# Reshaping a minibinder against a PF11985 domain protein

The target, a PF11985 domain protein from Pasteurellaceae: MARKSFISSLPKDVVLELNDVIRQHEYGDHESNVAWLKQKGFQVSRSAMHRYTAELKARDGFDGSAGSFKLIADLMAKDSNLDLLYQELGQIEFRKQEILERIRELTGK

The starting binder, 88 residues long: SKEEQRLKLIKYELYHQKMYLRKELGDPDVLEAAQDVIEANNIKEMQDRYIILLKKVIKVAKRKGNDEIVEHAEEGLKILEKKKAEDQ

Co-folded model of the target and the binder:
Amino acid sequence: MARKSFISSLPKDVVLELNDVIRQHEYGDHESNVAWLKQKGFQVSRSAMHRYTAELKARDGFDGSAGSFKLIADLMAKDSNLDLLYQELGQIEFRKQEILERIRELTGK
Amino acid sequence: SKEEQRLKLIKYELYHQKMYLRKELGDPDVLEAAQDVIEANNIKEMQDRYIILLKKVIKVAKRKGNDEIVEHAEEGLKILEKKKAEDQ
Repeated sequence: MARKSFISSLPKDVVLELNDVIRQHEYGDHESNVAWLKQKGFQVSRSAMHRYTAELKARDGFDGSAGSFKLIADLMAKDSNLDLLYQELGQIEFRKQEILERIRELTGK
Repeated sequence: SKEEQRLKLIKYELYHQKMYLRKELGDPDVLEAAQDVIEANNIKEMQDRYIILLKKVIKVAKRKGNDEIVEHAEEGLKILEKKKAEDQ
């Protein structure tokens, strides 16, 4: 059965901002996230926010690793060359897929 | 803009690194420095603040005996210090 998420009723720009706010709160402070969304003019329950936050965290797929130090330094050191940016974006996508596969293995899916 | 998109990409990684640093080190000065990097307004400011963060991370990680973090944070520091020297 399909369930309609509160996300589908939000403007695209608001969803992108919400995702950044959730990440800033480290996927945790659900009441602050609800309050932020309410300030934008949109109502959501704490439990719906908690569920969306869990989905976003799983989609982001990140447990953190020491490899991120080099990755971040490389991204900052680029001369804004487009090819270098695409190369680094590809490495980020590869690492994301690695983490998603580890999550699948741990959850048996 | 290209610089705005670049900042957003880096901030995405920095949010996750801050979570990692909280879990592995839990040091208030490190976490404050990590937040300062996230709040930078341009790439050059972000680079300068990241160098400060990396130095704090190395110091705390050495004290805690976390050799993996020391090694990788030093690698990141080398990259940025080389870039800073090249820009001078």

The site centers on the target's F69, I72, L75 and M76, a hydrophobic helical face preceded by a loop from F62 to S65. Beside it lies a more polar patch of R23, Q24, E26, Y27 and D60. Binder helix 1 spans both regions, while helices 3 and 4 gather around F69 and M76. All structures and binding outcomes here are predicted, not measured. Each mutant is made from and compared with the working design, the best so far.

## 1. Positions 15, 47 and 54

Replacing Y with T at position 15, Q with R at 47 and L with V at 54 gives a poorer predicted binder. The binder's R47 preserves the hydrogen bond to the target's M76 backbone. However, threonine loses the tyrosine's hold on target R23 and Q24, and valine only grazes target F69. Either shortening could be responsible.

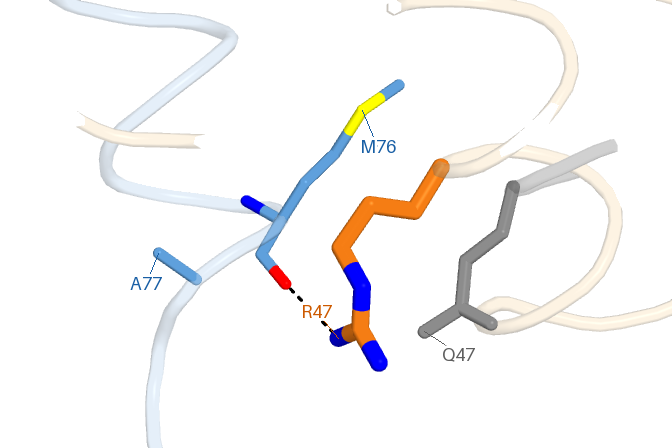
Q to R at position 47 near target M76 and A77, with the old side chain gray, the new one orange and target residues blue. Dashes in these pictures mark polar contacts in a single prediction; some don't hold up in repeat predictions, and the text doesn't count them.

## 2. Positions 10, 16 and 76

With I to S at position 10, H to Q at 16 and G to A at 76, predicted binding is weaker. Serine hardly reaches the target's L75 and M76. Glutamine keeps the hydrogen bond to target Y27 but gives up packing against Y27 and D60. Alanine's new contact with target F69 apparently cannot compensate.

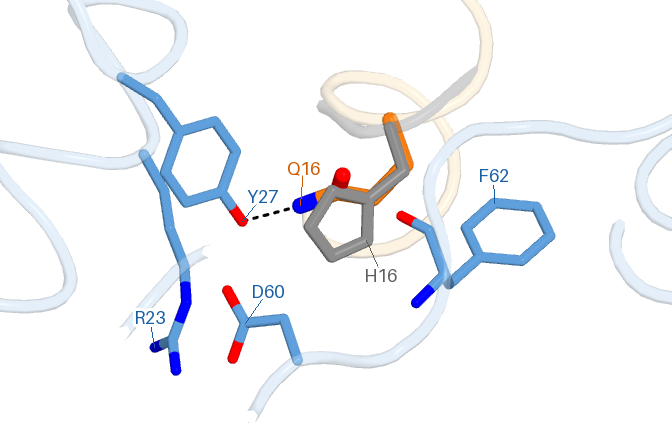
H to Q at position 16, with target R23, Y27, D60 and F62.

## 3. Positions 6 and 16

The mutant with R to Y at position 6 and H to W at 16 is a poorer predicted binder. Its placement is uncertain, so only the old contacts guide us. Arginine hydrogen-bonds to the target backbone at L75 and M76, and histidine to target Y27. The bulky replacements may be unable to reproduce that geometry.

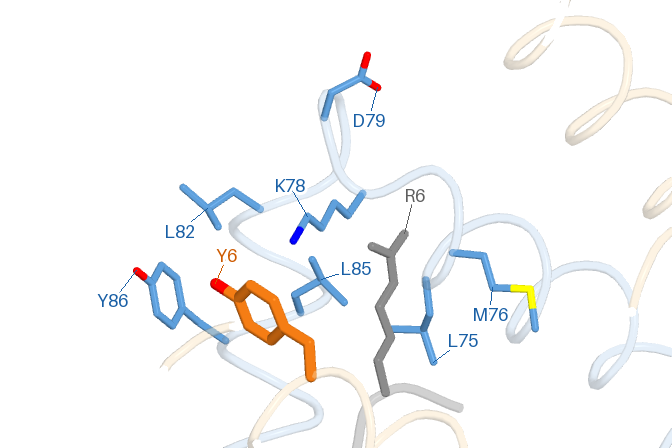
R to Y at position 6, with target residues including L75, M76 and K78.

## 4. Positions 9, 21 and 73

Predicted binding is much weaker after L to I at position 9, L to F at 21 and A to V at 73. No reliable complex emerges. The binder's L9 normally touches target L75 and I92, while its L21 and A73 both meet target F69. Enlarging two neighbors of that ring may crowd it.

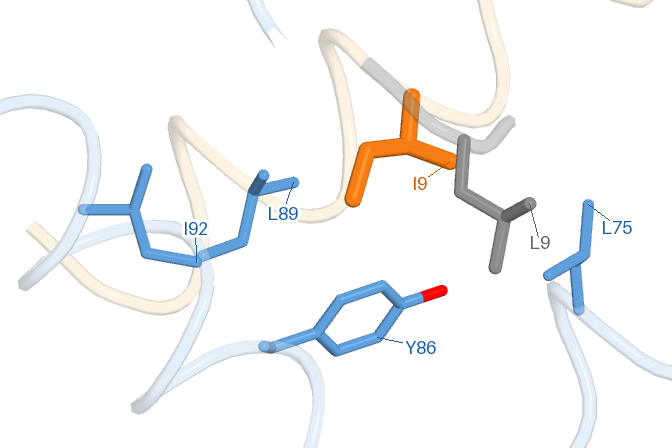
L to I at position 9, with target L75, Y86, L89 and I92.

## 5. Positions 20, 57 and 76

Y to L at position 20, V to K at 57 and G to R at 76 make a far poorer predicted binder. The model cannot dock it convincingly. Leucine cannot supply the tyrosine's hydrogen bond to the target's A66 backbone, and the other replacements put long, charged side chains near target F69, where burial would be costly.

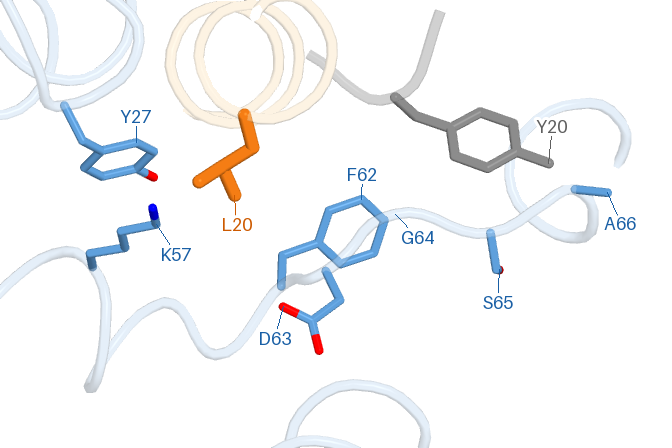
Y to L at position 20, overlaid on the earlier pose near target G64, S65 and A66.

## 6. Positions 10 and 14

Changing I to Y at position 10 and L to H at 14 leaves predicted binding much weaker, with no dependable arrangement. The original aliphatic pair covers the target's I72, L75 and M76. Rings bearing polar groups probably suit this greasy surface less well.

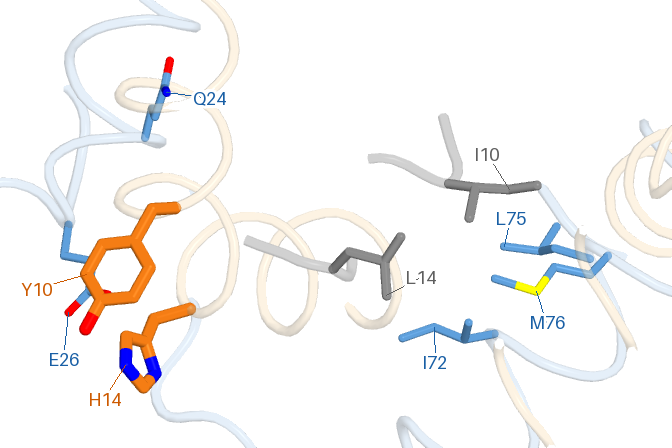
I to Y at position 10 and L to H at 14, overlaid on the earlier pose near target I72, L75 and M76.

## 7. Positions 10 and 76

With I to S at position 10 and G to A at 76, predicted binding is essentially unchanged. Serine again withdraws from target L75 and M76, while alanine meets target F69. This is mutant 2 without glutamine at 16, which implicates that glutamine in the earlier loss. The starting sequence remains the working design.

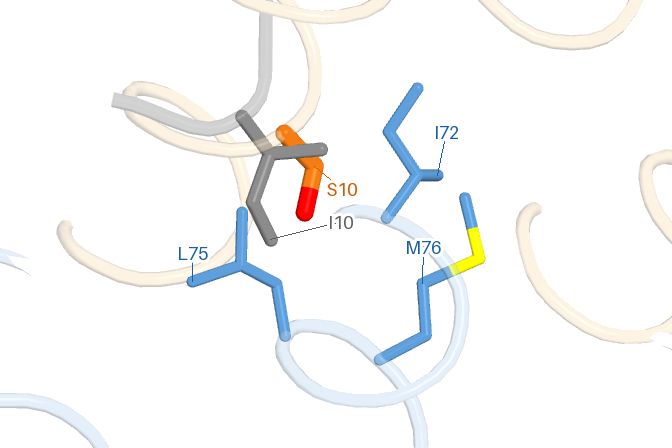
I to S at position 10, with target I72, L75 and M76.

## 8. Positions 2 and 76

K to A at position 2 with G to A at 76 yields a comparable predicted binder. Position 2 makes no lasting target contact either way. The added methyl at 76 reaches target F69, but the binder's Y20 loses that ring and its Y50 loses target A73, suggesting an even trade. Neither replacement is kept.

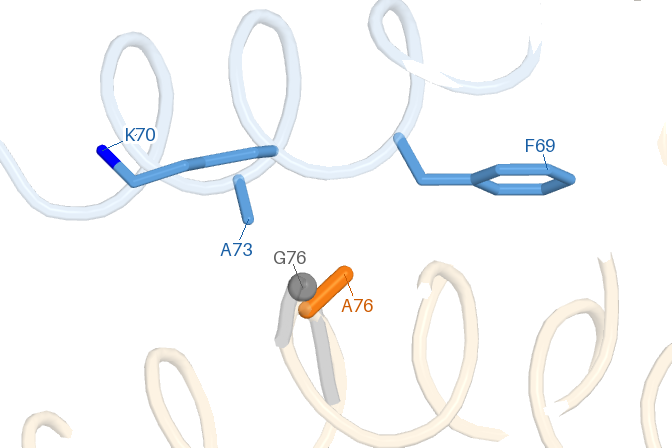
G to A at position 76, with target F69, K70 and A73.

## 9. Positions 50 and 75

Y to E at position 50 and E to N at 75 produce a much poorer predicted binder. Its position on the target is unresolved. The tyrosine lies across target I72, A73 and M76, an unpromising place for a carboxylate. Asparagine also removes a negative charge beside target K70, so either replacement could hurt.

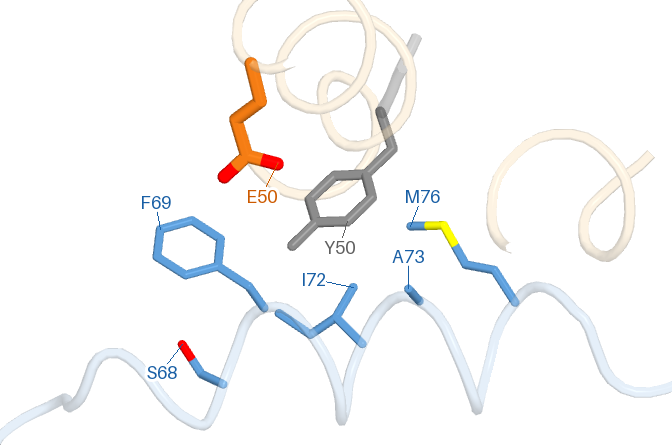
Y to E at position 50, overlaid on the earlier pose near target I72, A73 and M76.

## 10. Positions 20, 47 and 69

Predicted binding is far weaker with Y to F at position 20, Q to G at 47 and I to L at 69. No trustworthy pose remains. Phenylalanine lacks the hydroxyl that can bond to the target's A66 backbone, glycine removes a side chain holding target M76 and may loosen helix 3, and leucine changes the shape presented to target F69.

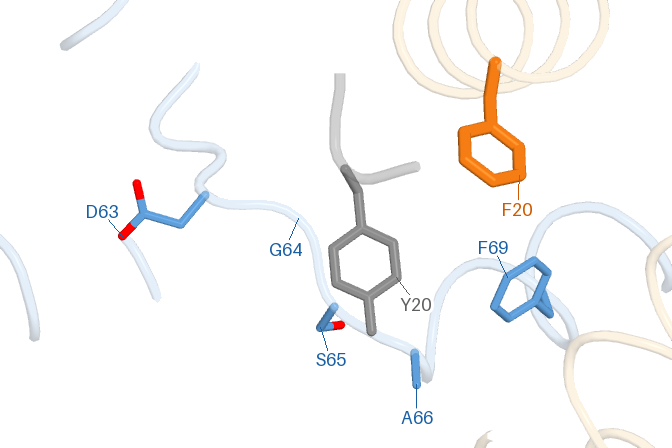
Y to F at position 20, overlaid on the earlier pose near target G64, S65, A66 and F69.

## 11. Positions 10, 12 and 73

The combination of I to W at position 10, Y to H at 12 and A to W at 73 is a far poorer predicted binder. It finds no settled placement. Histidine replaces a ring lying against target R23 and D60, but I suspect overfilling, particularly where tryptophan supplants a mere methyl beside target F69.

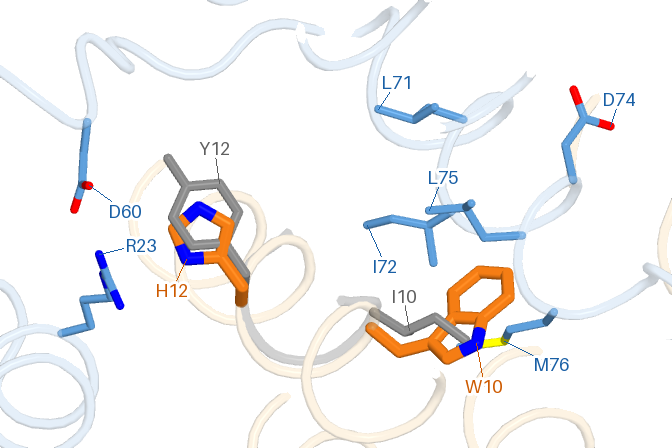
I to W at position 10 and Y to H at 12, overlaid on the earlier pose near target R23, D60, L75 and M76.

## 12. Positions 12, 17 and 76

Y to I at position 12, Q to M at 17 and G to A at 76 make a much better predicted binder. Isoleucine retains contact with target R23 and D60. Methionine exchanges a hydrogen bond to target S68 for packing, and its nonpolar chain plausibly suits neighboring F69 and I72 better than an amide. Alanine meets target F69, and the binder's H16 and Y50 gain hydrogen bonds to the target backbone at F62 and F69, respectively.

Since alanine brought no clear gain in earlier mutants, positions 12 and 17 are the likelier contributors, though neither is isolated. All three replacements enter the working design.

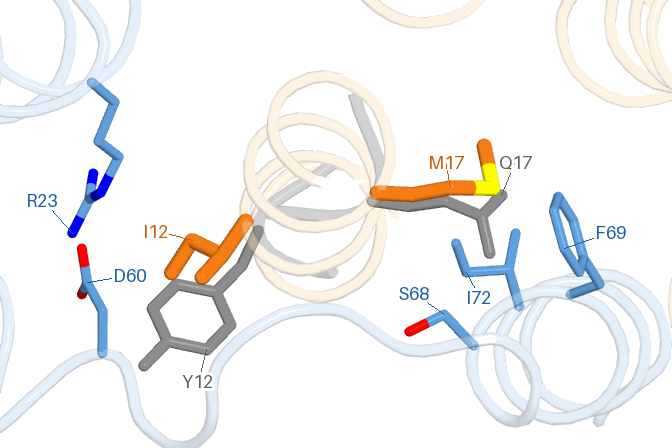
Q to M at position 17 and Y to I at 12, with target R23, D60, S68, F69 and I72.

## 13. Positions 15, 68 and 79

After Y to S at position 15, E to D at 68 and I to N at 79, predicted binding is much weaker. The docking becomes uncertain. Smaller or more polar side chains may forfeit packing against target R23 and Q24 (from position 15), A66 (from 68), and K70 and A73 (from 79).

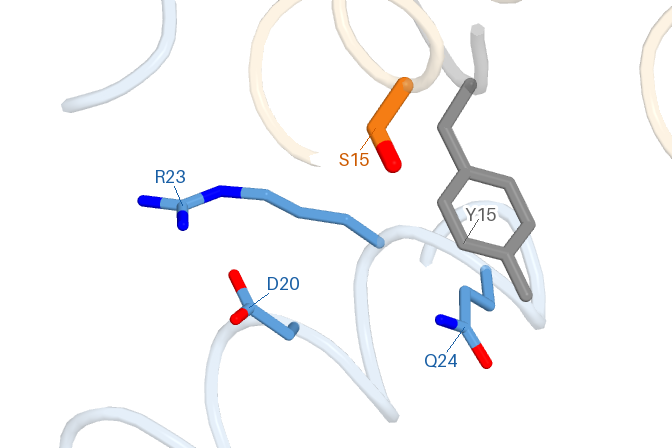
Y to S at position 15, with target D20, R23 and Q24.

## 14. Positions 14 and 16

L to I at position 14 with H to Q at 16 gives a better predicted binder, and this becomes the working design. Isoleucine still rests against target I72. Glutamine keeps its hold on target Y27 but releases D60 and the F62 backbone, while the binder's Y15 gains a hydrogen bond to target Q24. These contacts do not fully explain the gain. Glutamine was unfavorable in mutant 2, so its effect may depend on its neighbors.

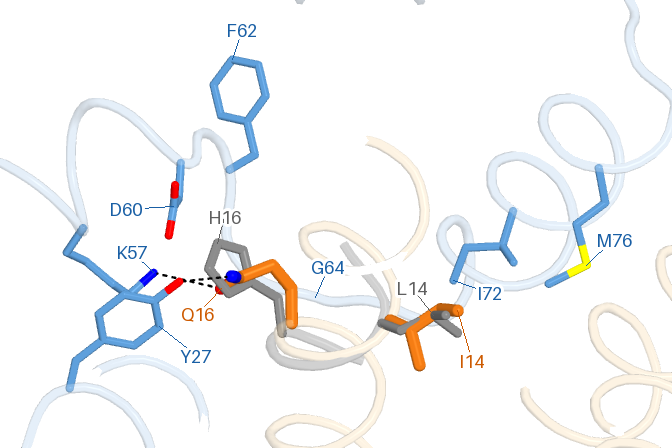
H to Q at position 16 and L to I at 14, with target residues including Y27, D60, F62 and I72.

## 15. Positions 19, 72 and 75

Predicted binding is far weaker with M to L at position 19, H to I at 72 and E to I at 75. The complex is poorly defined. The original residues touch target E26 and Y27, A66, and K70, respectively. Branched hydrocarbons may fit these partly polar margins badly, and the charge complementing K70 disappears.

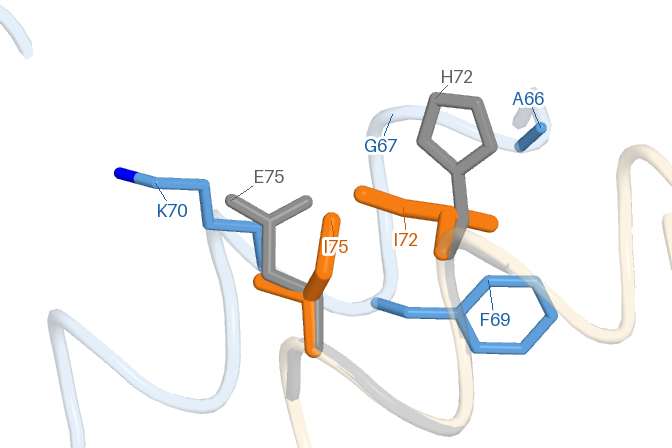
H to I at position 72 and E to I at 75, overlaid on the earlier pose near target A66 and K70.

## 16. Positions 16 and 29

Reverting Q to H at position 16, together with D to E at 29, makes a much poorer predicted binder. Histidine recovers target D60 and the F62 backbone, and a main-chain hydrogen bond forms with target G64, although binder Y15 loses its bond to target Q24. Position 29 stays off the interface. This suggests a preference for glutamine here, but an indirect effect of position 29 remains possible. Extra contacts alone do not ensure stronger predicted binding.

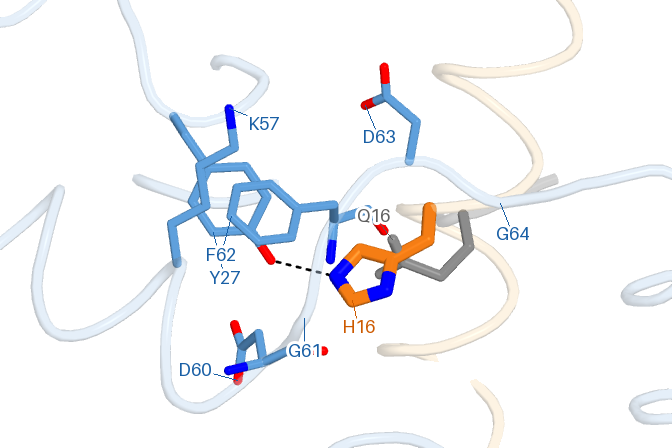
Q to H at position 16, with target residues including Y27, D60, F62 and G64.

## 17. Positions 16 and 20

With Q to M at position 16 and Y to F at 20, predicted binding is much weaker. No credible pose is found. Both replacements keep similar bulk but remove polar groups, so losing the hydrogen bonds to target Y27 and the A66 backbone is a reasonable explanation.

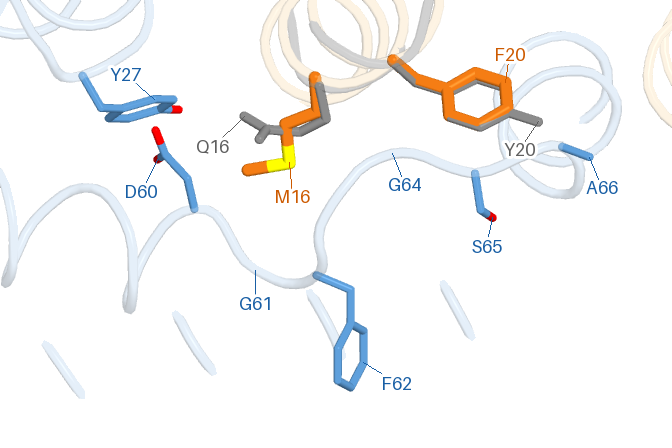
Y to F at position 20 and Q to M at 16, overlaid on the earlier pose near target Y27, G64, S65 and A66.

## 18. Positions 13 and 22

E to M at position 13 and R to H at 22 result in a far poorer predicted binder. Methionine adds target L75 to the existing contacts with L71 and I72. However, histidine loses the salt bridge to target E26, the binder's I12 and Y15 both leave target R23, and I12 also leaves target D60. Loosening at the polar patch probably outweighs the added packing.

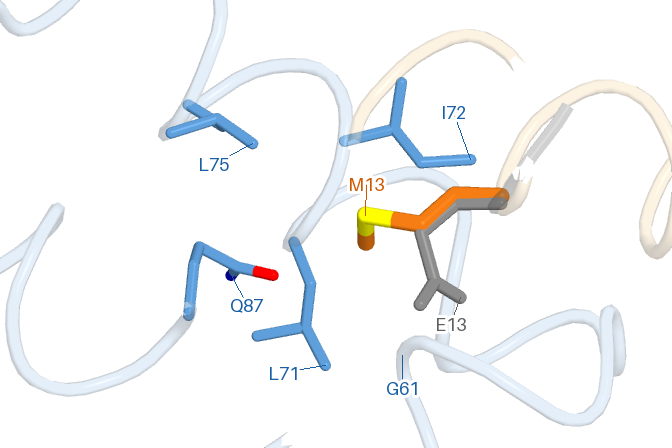
E to M at position 13, with the old binder overlaid on the new pose near target L71, I72 and L75.

## What this target wants

The best design is mutant 14, a far better predicted binder than the start, with a confidently modelled interface. It carries Y to I at position 12, L to I at 14, H to Q at 16, Q to M at 17 and G to A at 76.

Its sequence: SKEEQRLKLIKIEIYQMKMYLRKELGDPDVLEAAQDVIEANNIKEMQDRYIILLKKVIKVAKRKGNDEIVEHAEEALKILEKKKAEDQ

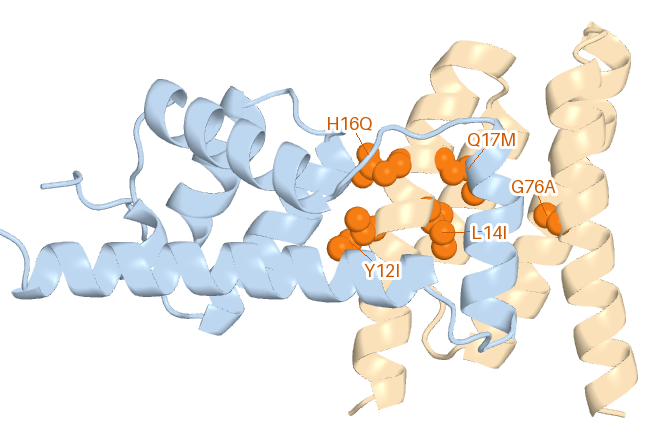
The final complex, with the target pale blue, the binder pale orange and the replaced side chains as orange spheres.

The predictions favor a snug nonpolar enclosure for the target's F69, built from the binder's M17, L21, L54, V57, I69 and A76. Binder I14 and Y50 cover target I72, with Y50 extending to M76. Position 10 tolerates serine, at least alongside alanine at 76.

Around that core, they favor polar anchors: binder Y20 to the target's A66 backbone, R22 to target E26, Y15 to target Q24 and, in this background, Q16 to target Y27. Isoleucine suffices at position 12.

They argue against added bulk or charge around target F69, a carboxylate at binder position 50, a small side chain at 15, and stripping polar groups from the anchors. Because the replacements came in combinations, these preferences are inferences rather than isolated effects.